# Design review: an antibody Fv against a bacterial short-chain dehydrogenase

The surface covered here combines a helix, the loop that follows it, and a second loop near the end of the target chain, with a few strand residues between them. The target is a bacterial short-chain dehydrogenase, possibly one domain of it. The binder is an antibody Fv, with heavy chain H: and light chain L:. All structures and binding effects below are computed from models; none has been tested at the bench.

Target sequence: MPRKLEGKVAIVTGGNSGIGEVTVHLFAQEGASLAIMARREEQGKIVQAAVQAKGGTAEIIRCGVSKSDDIRDAVDKTVALFGGVDVLFNNAGGGGPQQFPNESLQ

Starting design: VH: QVQLVQSGAEVKKPGASVKVSCETSGYDITGYSISWVRQAPGHGLEWMGWIFGRLGTTNYAQKLQGRVTMTTDTSTSTAYMELRSLRSDDTAVYYCARWNLNQNNRGYWGQGTLVTVSS VL: DIQMTQSPSSVSASVGDRVTITCRASQGIFNLLAWFQHKPGKAPKLLIYAASNLQSGVPSRFSGSGSGTDFTLTISSLQPEDFATYYCQQMASIKLTFGQGTRLEIK

Modelled complex:
Amino acid sequence: MPRKLEGKVAIVTGGNSGIGEVTVHLFAQEGASLAIMARREEQGKIVQAAVQAKGGTAEIIRCGVSKSDDIRDAVDKTVALFGGVDVLFNNAGGGGPQQFPNESLQ
Amino acid sequence: QVQLVQSGAEVKKPGASVKVSCETSGYDITGYSISWVRQAPGHGLEWMGWIFGRLGTTNYAQKLQGRVTMTTDTSTSTAYMELRSLRSDDTAVYYCARWNLNQNNRGYWGQGTLVTVSS
Amino acid sequence: DIQMTQSPSSVSASVGDRVTITCRASQGIFNLLAWFQHKPGKAPKLLIYAASNLQSGVPSRFSGSGSGTDFTLTISSLQPEDFATYYCQQMASIKLTFGQGTRLEIK
Repeated sequence: MPRKLEGKVAIVTGGNSGIGEVTVHLFAQEGASLAIMARREEQGKIVQAAVQAKGGTAEIIRCGVSKSDDIRDAVDKTVALFGGVDVLFNNAGGGGPQQFPNESLQ
Repeated sequence: QVQLVQSGAEVKKPGASVKVSCETSGYDITGYSISWVRQAPGHGLEWMGWIFGRLGTTNYAQKLQGRVTMTTDTSTSTAYMELRSLRSDDTAVYYCARWNLNQNNRGYWGQGTLVTVSS
Repeated sequence: DIQMTQSPSSVSASVGDRVTITCRASQGIFNLLAWFQHKPGKAPKLLIYAASNLQSGVPSRFSGSGSGTDFTLTISSLQPEDFATYYCQQMASIKLTFGQGTRLEIK
């Protein structure tokens, strides 16, 4: 049986926080490629390495955080890098940025 | 299986436009971006831009901004690249491509289209 | 825009030689760099993605290393089919710029 997110691409903001980190691992387990948004290279490396150690795909994308223009920029960078975007999990902003419909894993 | 098949060679005069097509099969054209890359004789590969159909977004190389338009037609599963105000240095082989770091999408290229711009 | 500078512009080498090609980015791009092989009359072929990962079906004599701004493609023992032009491409920005290319020729 194919994994639920096989061939899909997910953007995660705040992936080094508790909920964000769990979400990254769940998405990777279900076959997604992960775009982890970070301001600097060192941010997100722990989560990236953990995903990669389990055979998953995750890459760090340099971007700002918390503004709608930053989210648009992250989407465009993810499209450039992974050829598309299917899911946006915005864990970094409390009620500010735009949201795409998120795919449920339930 | 994924295939990208491009339109045939074209000969154009300076100042004209050219529209190269890239017919896709084996996948949903809106689900993945398509990039266009060209190579002029004696020169290296030049990225021209990409289009992502699901969001209707495009991004073009800065030097081509204003002269290039990329579109998709979902009913025919075809991507298009139009280059306007042609100059002799636009003579090149033009490729459409679907390549990226997604584990399932690493290297689908069209066969190339030669566009010759001469008086 | 992120500029990619390759060195050398060309290299002459013999079958069996070890060849190293470098690529430098004008700003940090993490590991978001790909290497391509391009032969006349054919579409470019992906060799290495994410700086160091070998694409499926590519011979193990090809390897990539580096992060940040400085990247290297190495061919450990040249074969006749390896004579081609090699390009790096950064994938860290929205605009996916190529290096200018390195032509690998038979000595």

Numbering runs sequentially along each chain shown, not by an antibody scheme. On the target, the helix supplies R72, D76, K77, V79, A80, L81 and F82, the following loop G83 to D86, and the late loop F100 to L105. G7 lies in an early loop.

In the starting model, H:W50 packs against D76, V79 and A80, while H:L101 pairs backbone to backbone with L81. H:S33 does the same with G83. The light chain reaches E59, L81 and the D76–K77 stretch. This design is the first lead.

## H:T57V

H:T57 sits in CDR-H2, in marginal contact with target D76. The substitution swaps its hydroxyl for a nonpolar group of similar size.

The mutant H:T57V is predicted to behave as a compromised binder, and the lead stays as it was. The model gives no reliable placement for V57, so its contacts cannot be read. A plausible reason is the loss of a polar group near a charged residue.

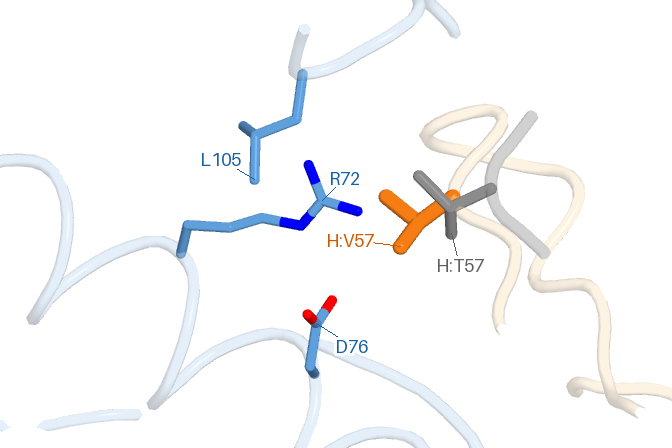
Close-up of H:T57V near target R72, D76 and L105, with the old side chain in gray, the new one in orange and the target's residues in blue. Here and below, any dashes link polar atoms that lie close in one sampled model; the discussion ignores those that don't recur across predictions.

## H:W50Y, H:N102K, L:M91T and L:L96A

Four substitutions arrive together. H:W50 (CDR-H2) packs on D76, V79 and A80, and H:N102 (CDR-H3) hydrogen-bonds to the backbone of G7. In CDR-L3, L:M91 packs on L81 and L:L96 on A80.

Together, these substitutions in the binder are predicted to weaken binding to the target severely. The lead is retained. No trustworthy pose emerges, so the new contacts are unknown. Three of the changes shrink side chains that pack on the helix, which may contribute, but the set does not show which change matters most.

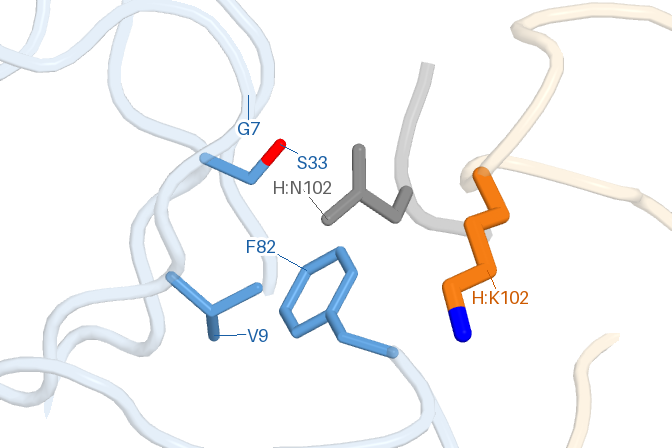
Close-up of H:N102K near target G7, V9, S33 and F82.

## H:F52L

H:F52, in CDR-H2, packs on V79 and G84 of the target. Leucine keeps the nonpolar character but removes the ring.

If the binder undergoes H:F52L, its complex with the target is expected to form far less readily. The lead keeps F52. The mutant's interface is too uncertain to read, but the size of the drop suggests that an aromatic side chain matters here.

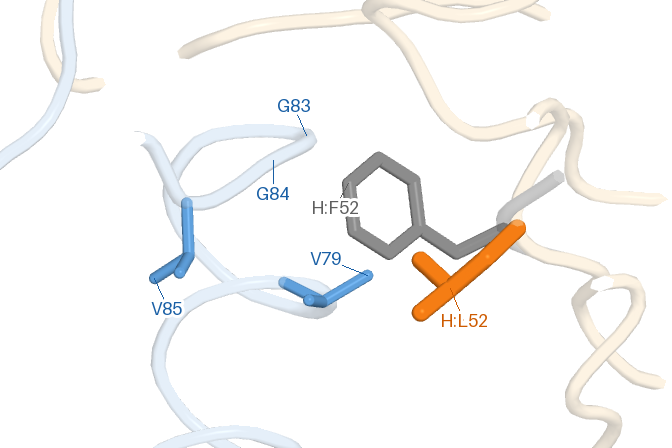
H:F52L laid onto the earlier design's pose, near target V79, G83, G84 and V85.

## H:Y32R

H:Y32, in CDR-H1, makes only slight contact with G7 and G83. Arginine brings a long, positively charged side chain.

Once H:Y32R is made, the binder is predicted to grip the target more tightly than the lead does, and R32 is carried forward. It forms a salt bridge with D86, hydrogen-bonds to the backbone of G7 and packs on G83. H:Q103 loses its hydrogen bond to the backbone of G31. The likely gain is the pairing of opposite charges with D86.

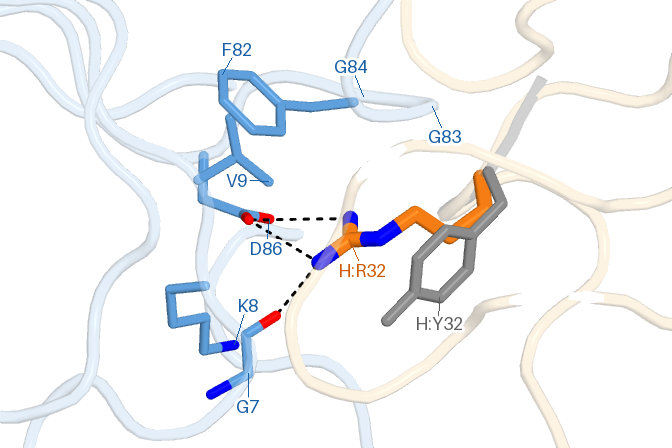
Close-up of H:Y32R near target G7, K8, V9, F82, G83, G84 and D86.

## H:R54K

H:R54, in CDR-H2, forms a salt bridge with D86, hydrogen-bonds to the backbone of V85 and packs on P101 and N102. Lysine keeps the positive charge.

Predicted binding to the target, given H:R54K, stays about level, and the current lead keeps R54. K54 retains only the hydrogen bond to V85. The preserved charge may soften the loss, as may H:R32, which also pairs with D86.

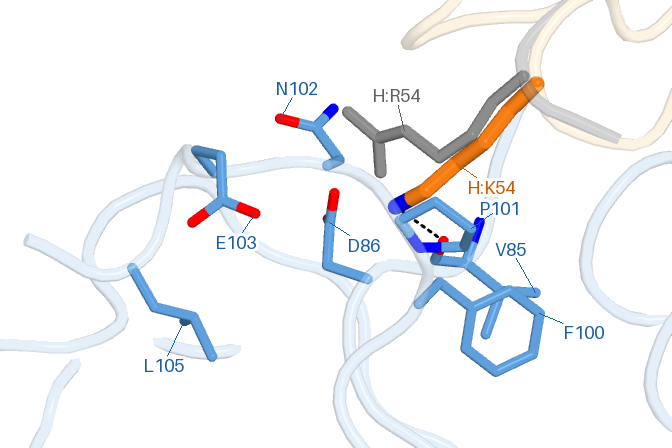
Close-up of H:R54K near target V85, D86, F100, P101, N102, E103 and L105.

## H:F52Y

This substitution returns to H:F52 and its packing on V79 and G84, now adding a hydroxyl to the ring.

The mutant H:F52Y is predicted to behave as a binder roughly equivalent to the current lead, so F52 stays for now. Y52 keeps both packing contacts and adds a hydrogen bond to the backbone of V85. Keeping the ring probably preserves the fit; the extra bond brings no clear predicted benefit.

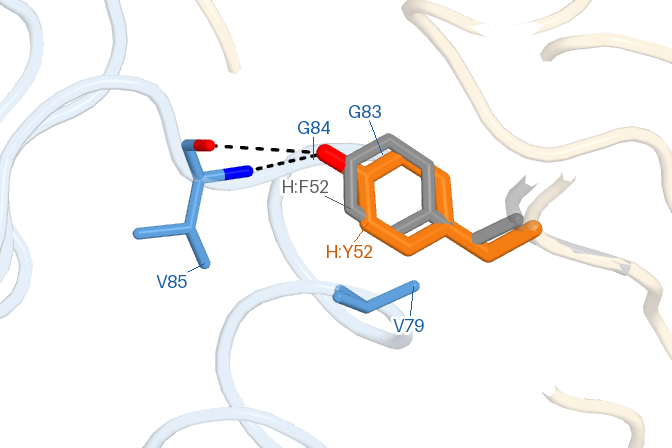
Close-up of H:F52Y near target V79, G83, G84 and V85.

## H:R54K, H:L101Y, L:M91H and L:I94V

H:R54 holds D86, V85, P101 and N102 as before. H:L101 (CDR-H3) pairs backbone to backbone with L81 and packs on L81 and F82. L:M91 packs on L81, and L:I94 (CDR-L3) on D76 and K77.

This combination in the binder is predicted to weaken binding to the target, and none of it is kept. K54 still bonds to V85 and packs on F100 and P101; H91 bonds to the backbone of L81; V94 packs as I94 did. Y101, however, barely meets L81 and F82, and contacts from H:R32, H:N100 and L:F30 also thin out. The bulkier, more polar Y101 may fit poorly, though the set cannot prove it.

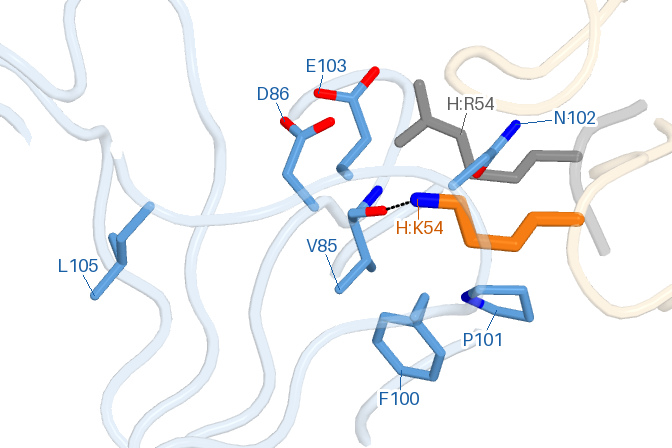
Close-up of H:R54K, from the four-substitution mutant, near target V85, D86, F100, P101, N102, E103 and L105.

## H:L55S

H:L55, in CDR-H2, packs on F100 in the target's late loop. Serine is smaller and polar.

If the binder undergoes H:L55S, its complex with the target is predicted to form much less readily. L55 remains in the lead. The model does not place S55 dependably, but losing nonpolar bulk beside F100 is a reasonable explanation.

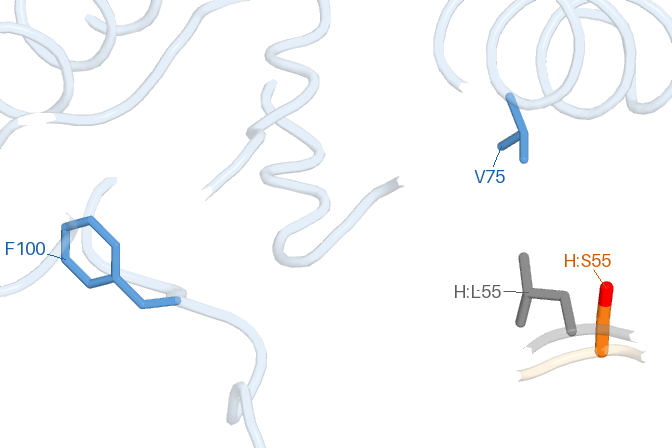
Close-up of H:L55S near target V75 and F100.

## H:N100Q

H:N100, in CDR-H3, packs on F82 and G83. Glutamine has the same polar group on a longer side chain.

Once H:N100Q is made, the binder is expected to grip the target about as tightly as the current lead does, and N100 stays. Q100 gives up the packing for a hydrogen bond to the backbone of G7. One contact appears to offset the other, with the side chain still polar and uncharged.

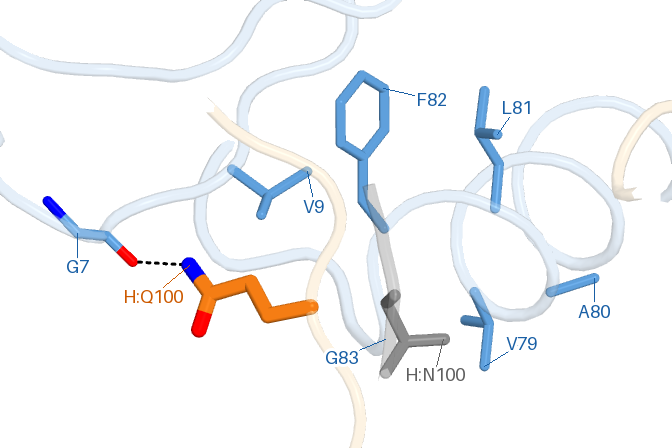
Close-up of H:N100Q near target G7, V9, V79, A80, L81, F82 and G83.

## H:Q103P

H:Q103, in CDR-H3, now only grazes target G31, S33 and T57. Proline is smaller and nonpolar.

Predicted binding to the target, given H:Q103P, rises, and P103 joins the lead. It packs on target T57, while L:M91 loses its packing on L81. The compact nonpolar side chain probably suits this spot better than a polar one with little to hold.

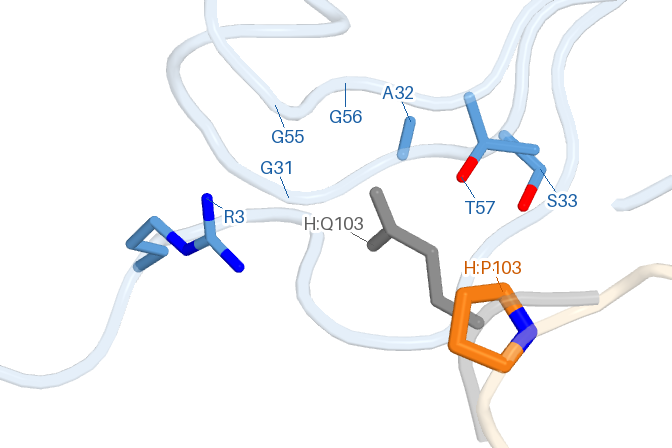
Close-up of H:Q103P near target R3, G31, A32, S33, G55, G56 and T57.

## H:N102D

H:N102, in CDR-H3, hydrogen-bonds to the backbone of G7 and packs on F82. Aspartate is similar in size but negatively charged.

The mutant H:N102D is predicted to behave as a compromised binder, and the lead keeps N102. D102 still packs on F82 but loses the bond to G7, even as H:N100 gains one to the backbone of F82. The added negative charge probably suits this position poorly.

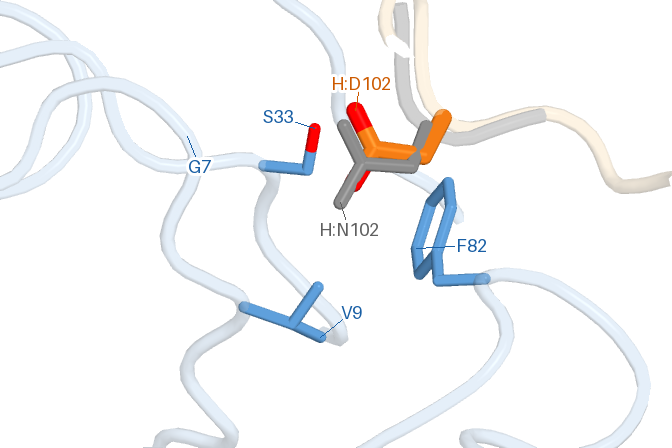
Close-up of H:N102D near target G7, V9, S33 and F82.

## H:G56K, H:N100A, L:F30W and L:M91I

H:G56 (CDR-H2) has no steady contact with the target. H:N100 packs on F82 and G83, L:F30 (CDR-L1) on R62, and L:M91 makes slight contact with A80 and L81.

The combined substitutions in the binder are predicted to leave binding to the target about as it is, and the current lead stands. K56 finds no steady partner, A100 keeps F82 but not G83, W30 still packs on R62, and I91 packs on L81. H:N102 loses its bond to G7. Small gains and losses may cancel, but the set cannot separate them.

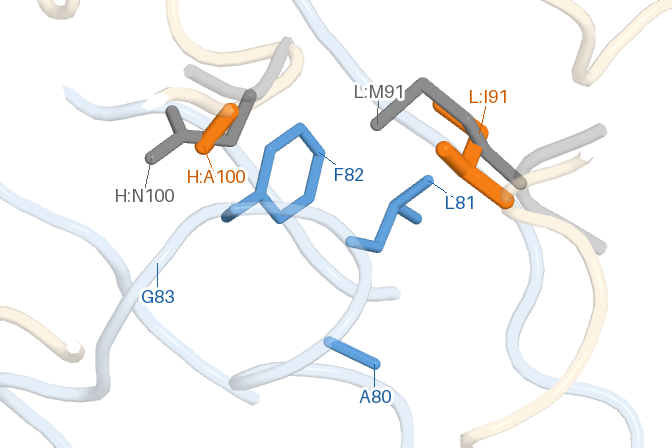
Close-up of H:N100A and L:M91I near target A80, L81, F82 and G83.

## H:N100E

H:N100 again starts from its packing on F82 and G83. Glutamate is longer and negatively charged.

If the binder undergoes H:N100E, its complex with the target is predicted to form less readily, so N100 stays. E100 barely meets F82, and H:N102 loses both its bond to G7 and its packing on F82. A negative charge beside nonpolar F82 is the likely problem.

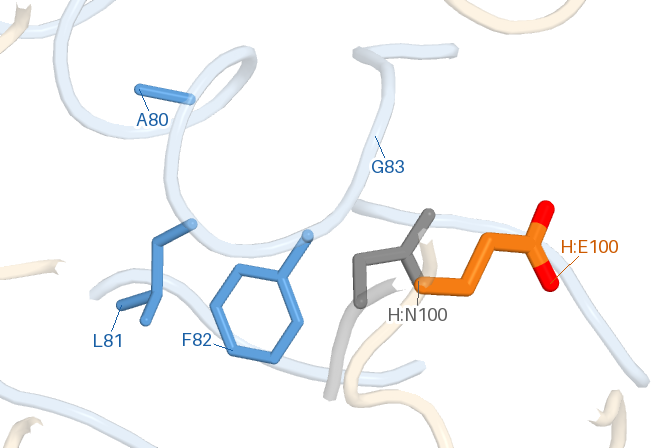
Close-up of H:N100E near target A80, L81, F82 and G83.

## H:G31Y, H:F52M, H:L101I and L:L32M

H:G31 (CDR-H1) lightly touches G83 and G84, and H:F52 packs on V79 and G84. H:L101 pairs with the backbone of L81 and packs on L81 and F82. L:L32 (CDR-L1) packs on E59 and L81.

Once these four are made, the binder is predicted to grip the target far more loosely than the current lead does, and all are dropped. The modelled pose is too unsure to show new contacts. Losing the ring at H:52 may contribute, but the others cannot be excluded.

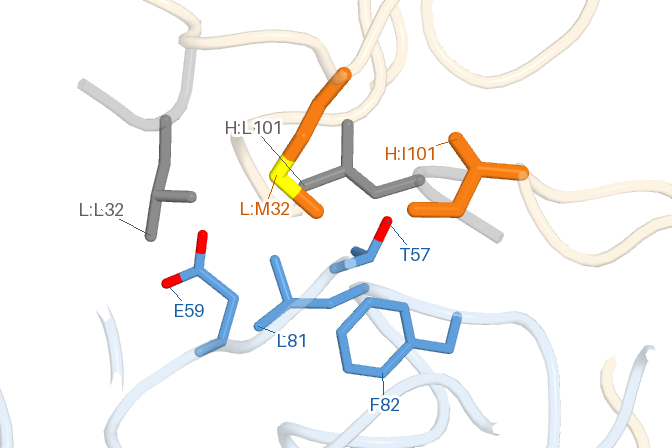
Close-up of H:L101I and L:L32M near target T57, E59, L81 and F82.

## H:L55W

H:L55 packs on F100. Tryptophan is also nonpolar, but much larger.

Predicted binding to the target, given H:L55W, drops, and L55 stays. W55 packs on V75, V85 and F100, so the contacts alone do not explain the result. Its bulk may be more than this site accommodates.

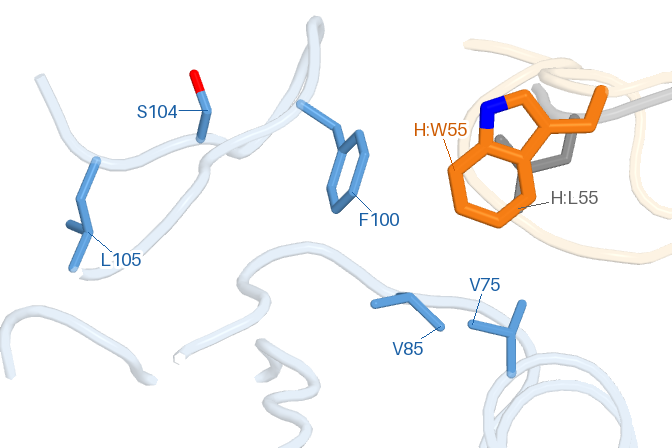
Close-up of H:L55W near target V75, V85, F100, S104 and L105.

## H:F52Y, H:T57R, L:F30S and L:I94V

H:F52 packs on V79 and G84, and H:T57 grazes D76. L:F30 packs on R62, and L:I94 on D76 and K77.

The four-substitution mutant is predicted to behave as an improved binder, and all four changes enter the lead. Y52 keeps its packing and bonds to the backbone of V85. R57 forms a salt bridge with D76 and packs on R72, despite the like charge there. S30 has no steady contact, V94 packs as before, and H:N100 loses G83. The D76 pairing may help, but no single substitution can claim the gain.

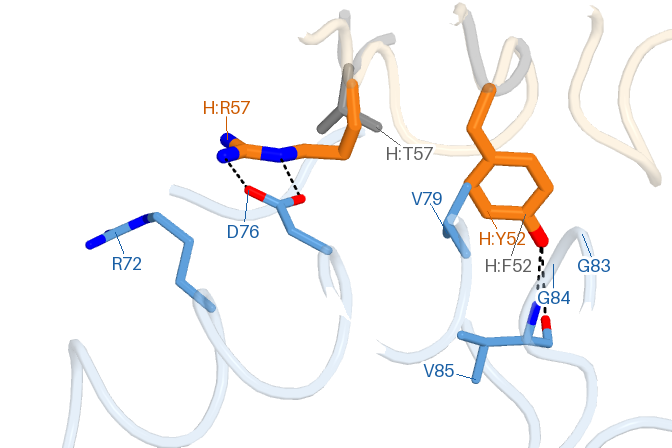
Close-up of H:F52Y and H:T57R near target R72, D76, V79, G83, G84 and V85.

## H:G56L

H:G56, in CDR-H2, makes marginal contact with S104. Leucine adds a nonpolar side chain.

H:G56L in the binder is predicted to leave binding to the target much as it is, and G56 stays. L56 touches S104 and Q106 only lightly, while L:V94 loses its packing on K77. The added bulk seems to find little to pack against.

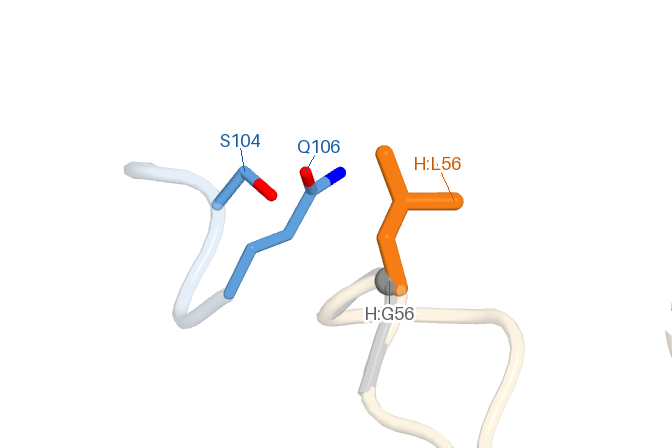
Close-up of H:G56L near target S104 and Q106.

## The final lead

The overall best is the lead carrying H:Y32R, H:F52Y, H:T57R, H:Q103P, L:F30S and L:I94V. It is predicted to bind far better than the starting design, through a confidently modelled interface.

Final design: VH: QVQLVQSGAEVKKPGASVKVSCETSGYDITGRSISWVRQAPGHGLEWMGWIYGRLGRTNYAQKLQGRVTMTTDTSTSTAYMELRSLRSDDTAVYYCARWNLNPNNRGYWGQGTLVTVSS VL: DIQMTQSPSSVSASVGDRVTITCRASQGISNLLAWFQHKPGKAPKLLIYAASNLQSGVPSRFSGSGSGTDFTLTISSLQPEDFATYYCQQMASVKLTFGQGTRLEIK

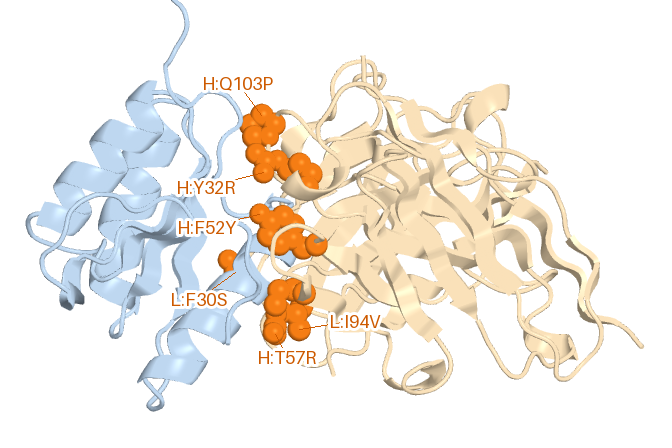
The whole final complex, with the target in pale blue, the binder in pale orange and the side chains that differ from the start as orange spheres.

## What this target wants from a binder

The predictions favor a heavy chain that holds the helix and its following loop through both charge and nonpolar packing. At H:32, a positive side chain that can reach D86 and the backbone of G7 is the clearest charge lesson, because that substitution was tried alone. H:54 also favors a positive charge: lysine in place of arginine is roughly neutral alone. At H:57, valine is unfavorable, while arginine facing D76 looks promising but is proven only in company.

H:52 favors an aromatic ring. Phenylalanine and tyrosine are near equals when compared directly, and leucine is much worse. H:55 favors a nonpolar side chain of leucine's size, since both serine and tryptophan lose ground. H:103 favors compact, nonpolar proline.

Near G7 and F82, the predictions advise against negative charge at H:100 and H:102. H:100 tolerates glutamine, and alanine does no evident harm within a set. Asparagine remains the best choice seen at H:102. H:56 appears indifferent.

H:W50 and H:L101 make central contacts with the helix and are best left alone, although their replacements were tried only in groups. The same caution covers L:L32 and L:L96. At L:94, valine keeps the packing on D76, while L:30 seems not to need an aromatic ring; neither has been tested by itself.